User: The target is the DNA polymerase III delta subunit-like C-terminal domain-containing protein from a Clostridiales bacterium.

Target sequence: MYKFFRNIYIVNICIKDNLENSIALILKLKQNQTFLINKYIKIAKMFGEKKLKYILNELNEIDEMYKQGDENANYRLKNLIVLI

Starting minibinder sequence: MSESELLSEEEIQKRMQEKVKKYEEAAKKIKNPRKKAMAEKAIRLLKELVEKQANGDSNISDNILMLRVIFRIRLIFADDDDDDDDEDDDDDDD

Co-folded model of the target and the binder:
Amino acid sequence: MYKFFRNIYIVNICIKDNLENSIALILKLKQNQTFLINKYIKIAKMFGEKKLKYILNELNEIDEMYKQGDENANYRLKNLIVLI
Amino acid sequence: MSESELLSEEEIQKRMQEKVKKYEEAAKKIKNPRKKAMAEKAIRLLKELVEKQANGDSNISDNILMLRVIFRIRLIFADDDDDDDDEDDDDDDD
Repeated sequence: MYKFFRNIYIVNICIKDNLENSIALILKLKQNQTFLINKYIKIAKMFGEKKLKYILNELNEIDEMYKQGDENANYRLKNLIVLI
Repeated sequence: MSESELLSEEEIQKRMQEKVKKYEEAAKKIKNPRKKAMAEKAIRLLKELVEKQANGDSNISDNILMLRVIFRIRLIFADDDDDDDDEDDDDDDD
């Protein structure tokens, strides 16, 4: 899950830096996965940098809570889903 | 209280049901049959996950899937209203 959003955030940065041609390399996508690039670009443009950064930070916190056995991890995830 | 952004479990369920309803209504307006079928299938899965969550049966994996499904739905809605490829029907000449 984070990897998906991390990839979307990286794609957002690549678009801003004119590195769209390097997205496959940066994300370590195999050649049969290059169709994902256009999907990631659309999603990155849909949410924008600020919202993607918030989502990533929240997912990272949720993962840390889950690894620590914090019962509130799922509750935080449910709250995040509402905002999306 | 500084976590006013966090919703009660009841409010979460209310908001999720409203989201499902909104997506169902939007899917009815889709003209492209393929896009409509894709949206309706994804929304059906979301509805099942929301009901599982309401029953207290959703684990973190179910909610991660719900998040992925919501993204798929939003991508379907965002993409195709100005898609010129709808003219694939031109091959349907006779």

Advisor: Every structure and every effect on binding described here comes from computation, not experiment.

User: The first step is I60F+N63L+D92F. In binder helix 3, I60 rests on target Y66, while N63 hydrogen-bonds to N74 and touches L77; loop residue D92 has no lasting contact. Would this variant outcompete the starting design?

Advisor: Yes, plausibly it would, so it becomes the parent sequence, the one later mutations build on. F60 spreads across target I62, Y66, A73, N74 and L77. L63 trades the hydrogen bond for packing against N74, L77, K78 and I81, and F92 stays free. Fuller coverage of this largely nonpolar patch probably helps, though no mutation can be credited alone.

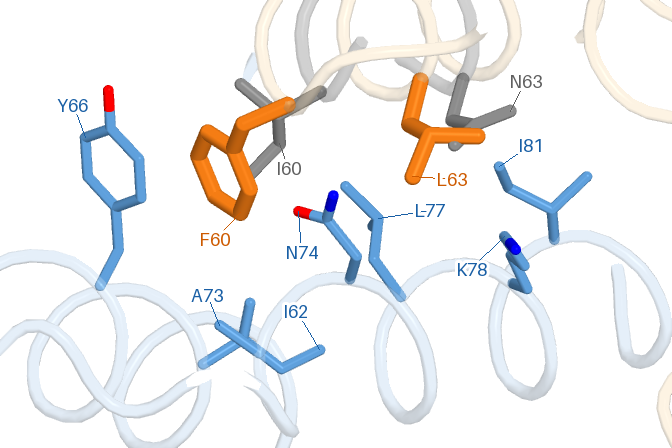
I60F and N63L beside target Y66, N74, L77 and I81, with old side chains gray, new ones orange and target residues blue. These views use one predicted model apiece and draw its polar contacts as dashes; the text goes by what most predictions agree on, which may be fewer bonds.

User: Also in helix 3, F71 lies against target F4 and F5, while R74 touches F47 and hydrogen-bonds to the I84 backbone. What should F71G+R74I do to binding strength?

Advisor: Probably strengthen it, and both mutations are kept. G71 only grazes target M1 and F4, but I74 sits against I43 and F47, and binder L75 reaches F4. Isoleucine may suit that greasy surface better than charged arginine, and losing the ring may make room.

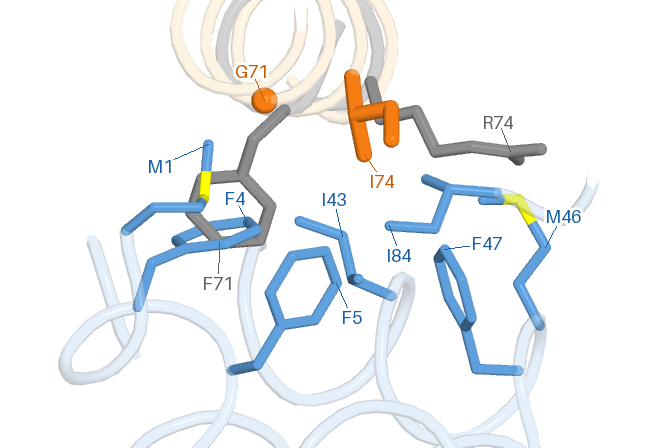
R74I and F71G near target F4, F5, I43 and F47.

User: The backbone of binder loop residue L7 hydrogen-bonds to target Y75 and N79. Is L7F good or bad for binding?

Advisor: Neither, in the prediction, so L7 stays. F7 keeps both bonds and adds contact with target V82, suggesting that the backbone matters more here than side-chain size.

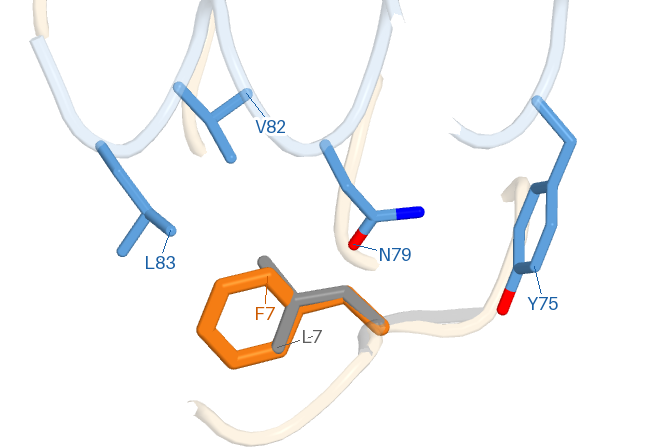
L7F beside target Y75, N79 and V82.

User: I12, in helix 1, packs against target Y75, K78 and V82. In the binder's tail, D79 and D80 form salt bridges with K39 and K42, respectively. What would you expect from I12D+D79S+D80N?

Advisor: Weaker binding, likely, so the parent sequence stands. D12 retains only V82, binder L6 and L7 lose contacts, and the salt bridges become hydrogen bonds. Either a charge on a nonpolar surface or the lost charge pairing could be responsible.

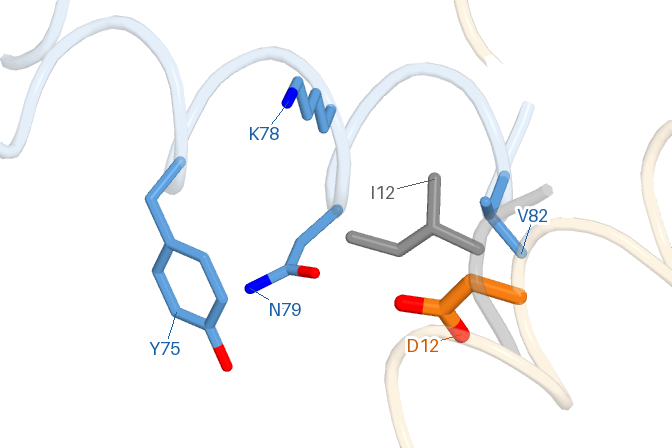
I12D beside target Y75, K78, N79 and V82.

User: Binder F60 covers target I62, Y66, A73, N74 and L77. Would F60M outcompete the parent sequence?

Advisor: No, plausibly it would lose. M60 misses target I62 and L77, and binder I64 also loses L77. A flexible chain seems to fill this site less well than a broad ring.

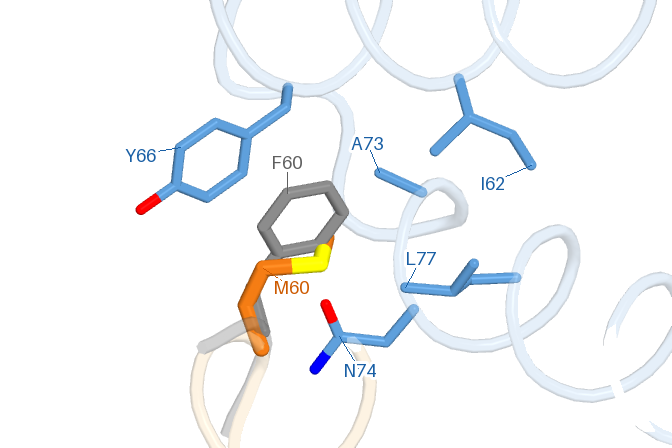
F60M among target I62, Y66, A73, N74 and L77.

User: What would F60V, at that same site, do to binding strength?

Advisor: Probably weaken it, so F60 remains. V60 reaches only target Y66, and binder I64 again loses L77. Both replacements are hydrophobic, which suggests that size and shape count too.

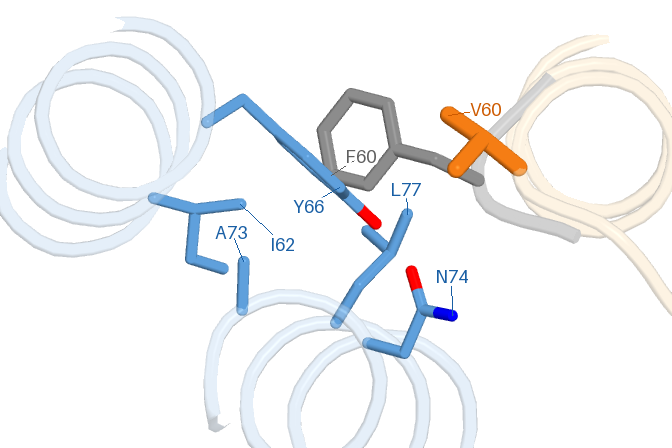
F60V among target I62, Y66, A73, N74 and L77.

User: Binder loop residue E5 grazes target N79, R15 in helix 1 touches V82, and Q53 in helix 2 touches K78. Good or bad for binding: E5Q+R15K+Q53L?

Advisor: Neither is predicted, and the parent sequence is unchanged. Q5 has no stable partner, while K15 and L53 keep the same neighbors, so these positions appear tolerant.

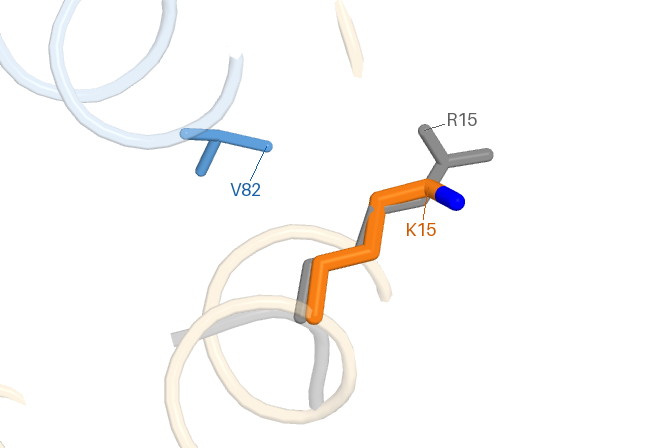
R15K beside target V82.

User: Back at L7, with its backbone bonds to target Y75 and N79, what would you expect from L7Q?

Advisor: Roughly unchanged binding is expected, so it is not adopted. Q7 still hydrogen-bonds to both, though binder L6 loses N79 and I12 loses V82. A polar side chain seems acceptable here too.

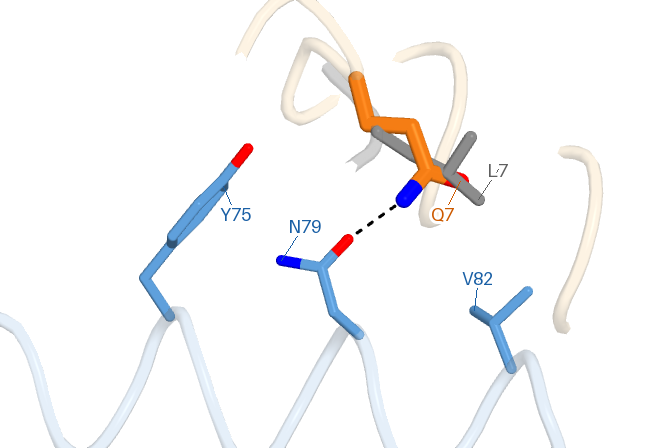
L7Q beside target Y75, N79 and V82.

User: Binder L6 lies on target Y75 and N79, I70 in helix 3 brushes I81 and I84, and A78, just past that helix, touches K39 and I43. Would L6K+I70V+A78T outcompete the parent sequence?

Advisor: Plausibly not; they look evenly matched, and the parent sequence stays. K6 keeps Y75, V70 remains marginal and T78 adds K42, while binder L7 loses its N79 bond. Small gains and losses may cancel.

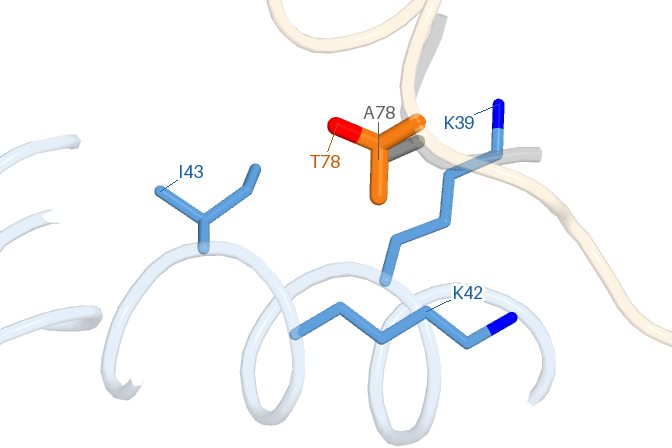
A78T beside target K39, K42 and I43.

User: L6 touches target Y75 and N79, and L75 in binder helix 3 contacts F4, K39, Y40 and I43. What should L6F+L75N do to binding strength?

Advisor: Probably nothing, and neither is kept. F6 adds target R76, whereas N75 holds only K39. The gain might offset the loss, or L75 may matter less than its contacts suggest.

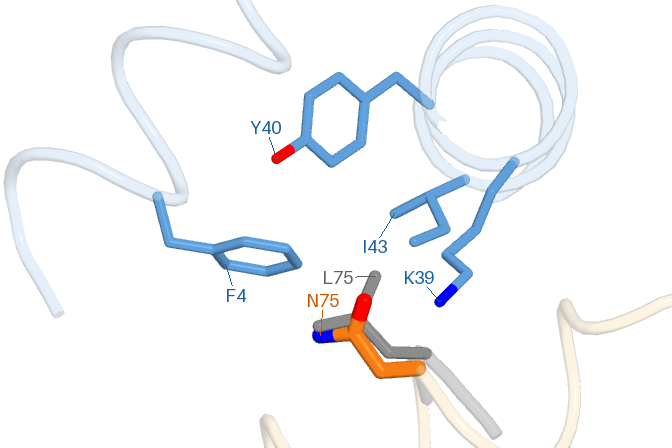
L75N near target F4, K39, Y40 and I43.

User: E3, in the binder's opening loop, forms a salt bridge with target R76. Is E3M good or bad for binding?

Advisor: Good, the prediction says, and it joins the parent sequence. M3 settles against target K51, Y54 and L83, with a backbone hydrogen bond to Y54. Burying a nonpolar side chain there probably outweighs an exposed salt bridge.

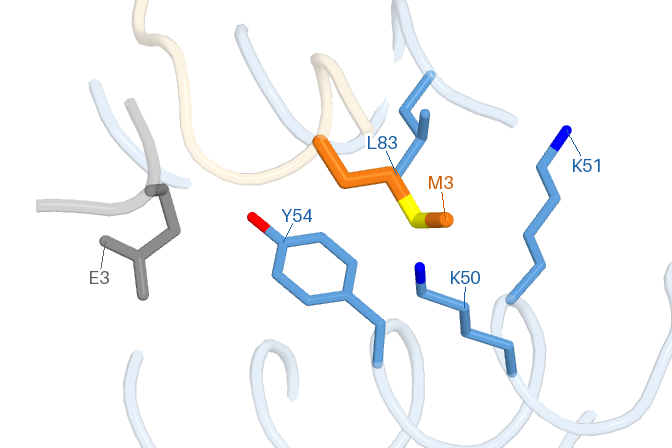
E3M near target K50, K51, Y54 and L83, with the old binder laid onto the new pose.

User: M3 now holds that patch, L7 bonds to target Y75 and N79, and L63 packs against N74, L77, K78 and I81. What would you expect from M3Q+L7A+L63I?

Advisor: Much weaker binding, likely, so all are discarded. Q3 and A7 have no lasting contacts, and I63 misses I81. The opening loop seems to lose its grip, though the blame cannot be assigned to one mutation.

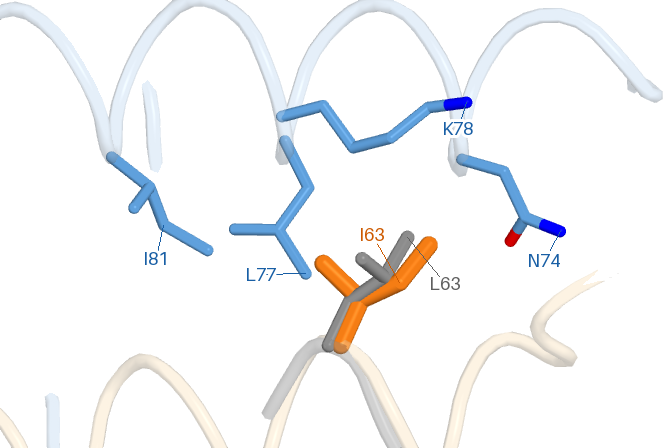
L63I beside target N74, L77, K78 and I81.

User: Binder S4, in the same loop, only skims target Y54. Would S4G outcompete the parent sequence?

Advisor: Yes, plausibly it would, and it is carried forward. The G4 backbone hydrogen-bonds to Y54, although binder M16 loses V82. Glycine's flexibility may let the loop approach more closely.

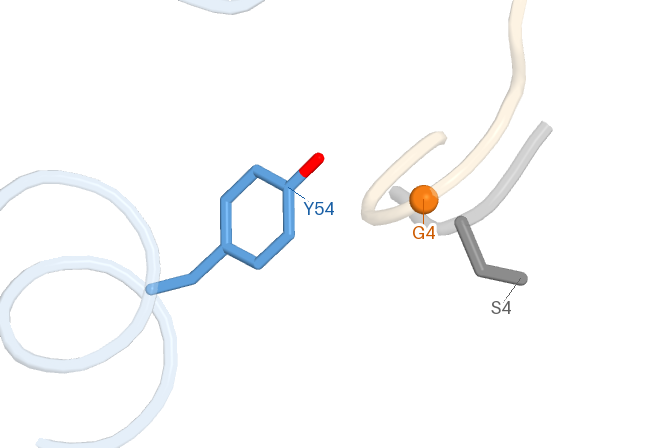
S4G beside target Y54.

User: D86, in the acidic tail, has no steady partner on the target. What would D86R do to binding strength?

Advisor: Probably nothing, so D86 stays. R86 also finds no partner, which may be why reversing the charge makes little difference.

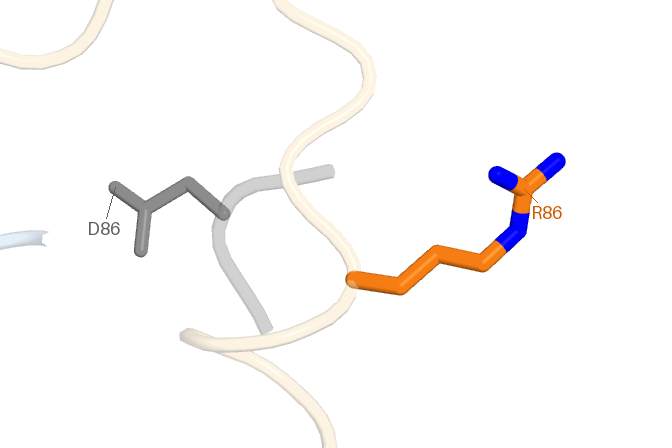
D86R, with the old binder laid onto the new pose and no target residue close enough to draw.

User: Binder E5 grazes target N79, K19 in helix 1 rests on V82, and loop residue N59 brushes N74. Good or bad for binding: E5Q+K19M+N59H?

Advisor: Predicted to be bad, so they are dropped. The Q5 backbone bonds to N79, but M19 only skims I81 and H59 stays marginal. Binder M3 also loses its packing on K51, Y54 and L83, a possible cause, though the contacts don't show which mutation displaces it.

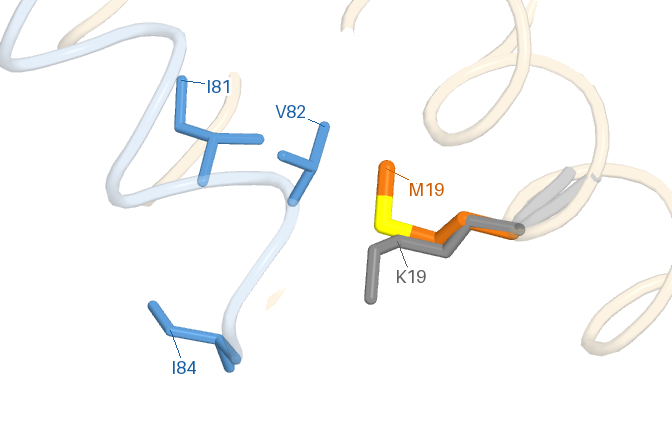
K19M near target I81, V82 and I84.

User: Binder A78 touches target K39 and I43, while D86 and E87 have no steady contacts. What would you expect from A78T+D86R+E87Y?

Advisor: Stronger binding, probably, and all are kept. T78 adds target K42, R86 lies against F35, and Y87 remains free. Binder F60 and I64 also pick up target M1. Neither A78T nor D86R came with a gain in earlier steps, so the benefit may depend on E87Y or the combination; the contacts don't settle it.

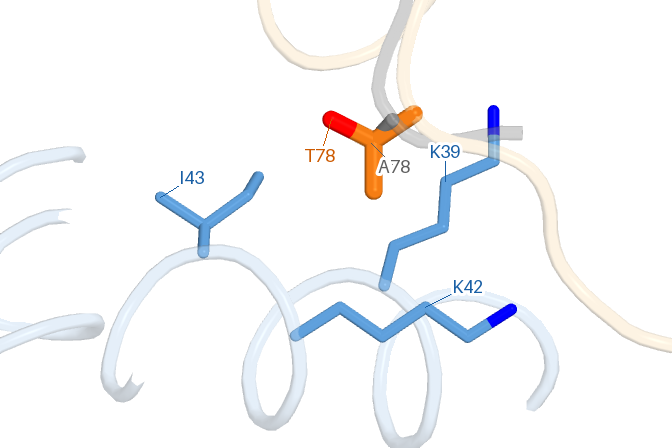
A78T beside target K39, K42 and I43.

User: Which design is best overall?

Advisor: That variant, which is predicted to bind far better than the starting design, with a confidently modelled interface. It carries E3M+S4G+I60F+N63L+F71G+R74I+A78T+D86R+E87Y+D92F.

Final sequence: MSMGELLSEEEIQKRMQEKVKKYEEAAKKIKNPRKKAMAEKAIRLLKELVEKQANGDSNFSDLILMLRVIGRIILIFTDDDDDDDRYDDDDFDD

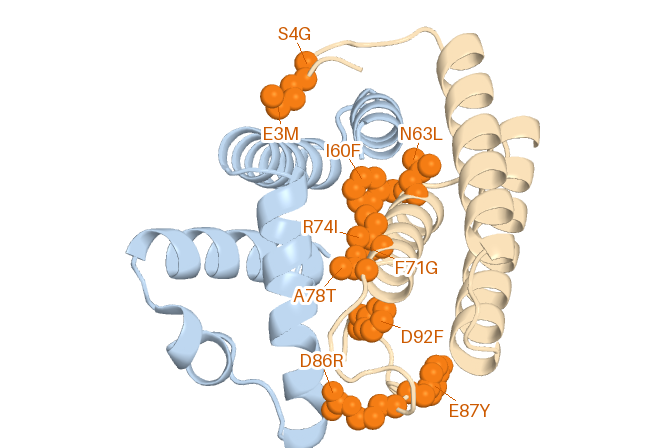
The final complex, with the target pale blue, the binder pale orange and side chains that differ from the start as orange spheres.

User: What does this target want from a binder?

Advisor: The predictions favor nonpolar coverage, largely from helix 3. Binder position 60 does best with a broad aromatic ring over target I62, Y66, A73 and L77. Leucine at 63 against L77 and I81, and isoleucine at 74 against I43 and F47 with glycine at 71, belong to favored combinations. Binder I12 and M16 cover the surface around target K78 and V82.

In the opening loop, the predictions favor methionine at 3 against target Y54 and L83, glycine at 4, and backbone bonds from 7 to Y75 and N79; leucine, phenylalanine and glutamine all serve at 7. In the tail, they favor T78, R86 and Y87 as a set.

They argue against methionine or valine at 60, changes that dislodge M3, and placing a charge at 12 while removing the acids that face target K39 and K42.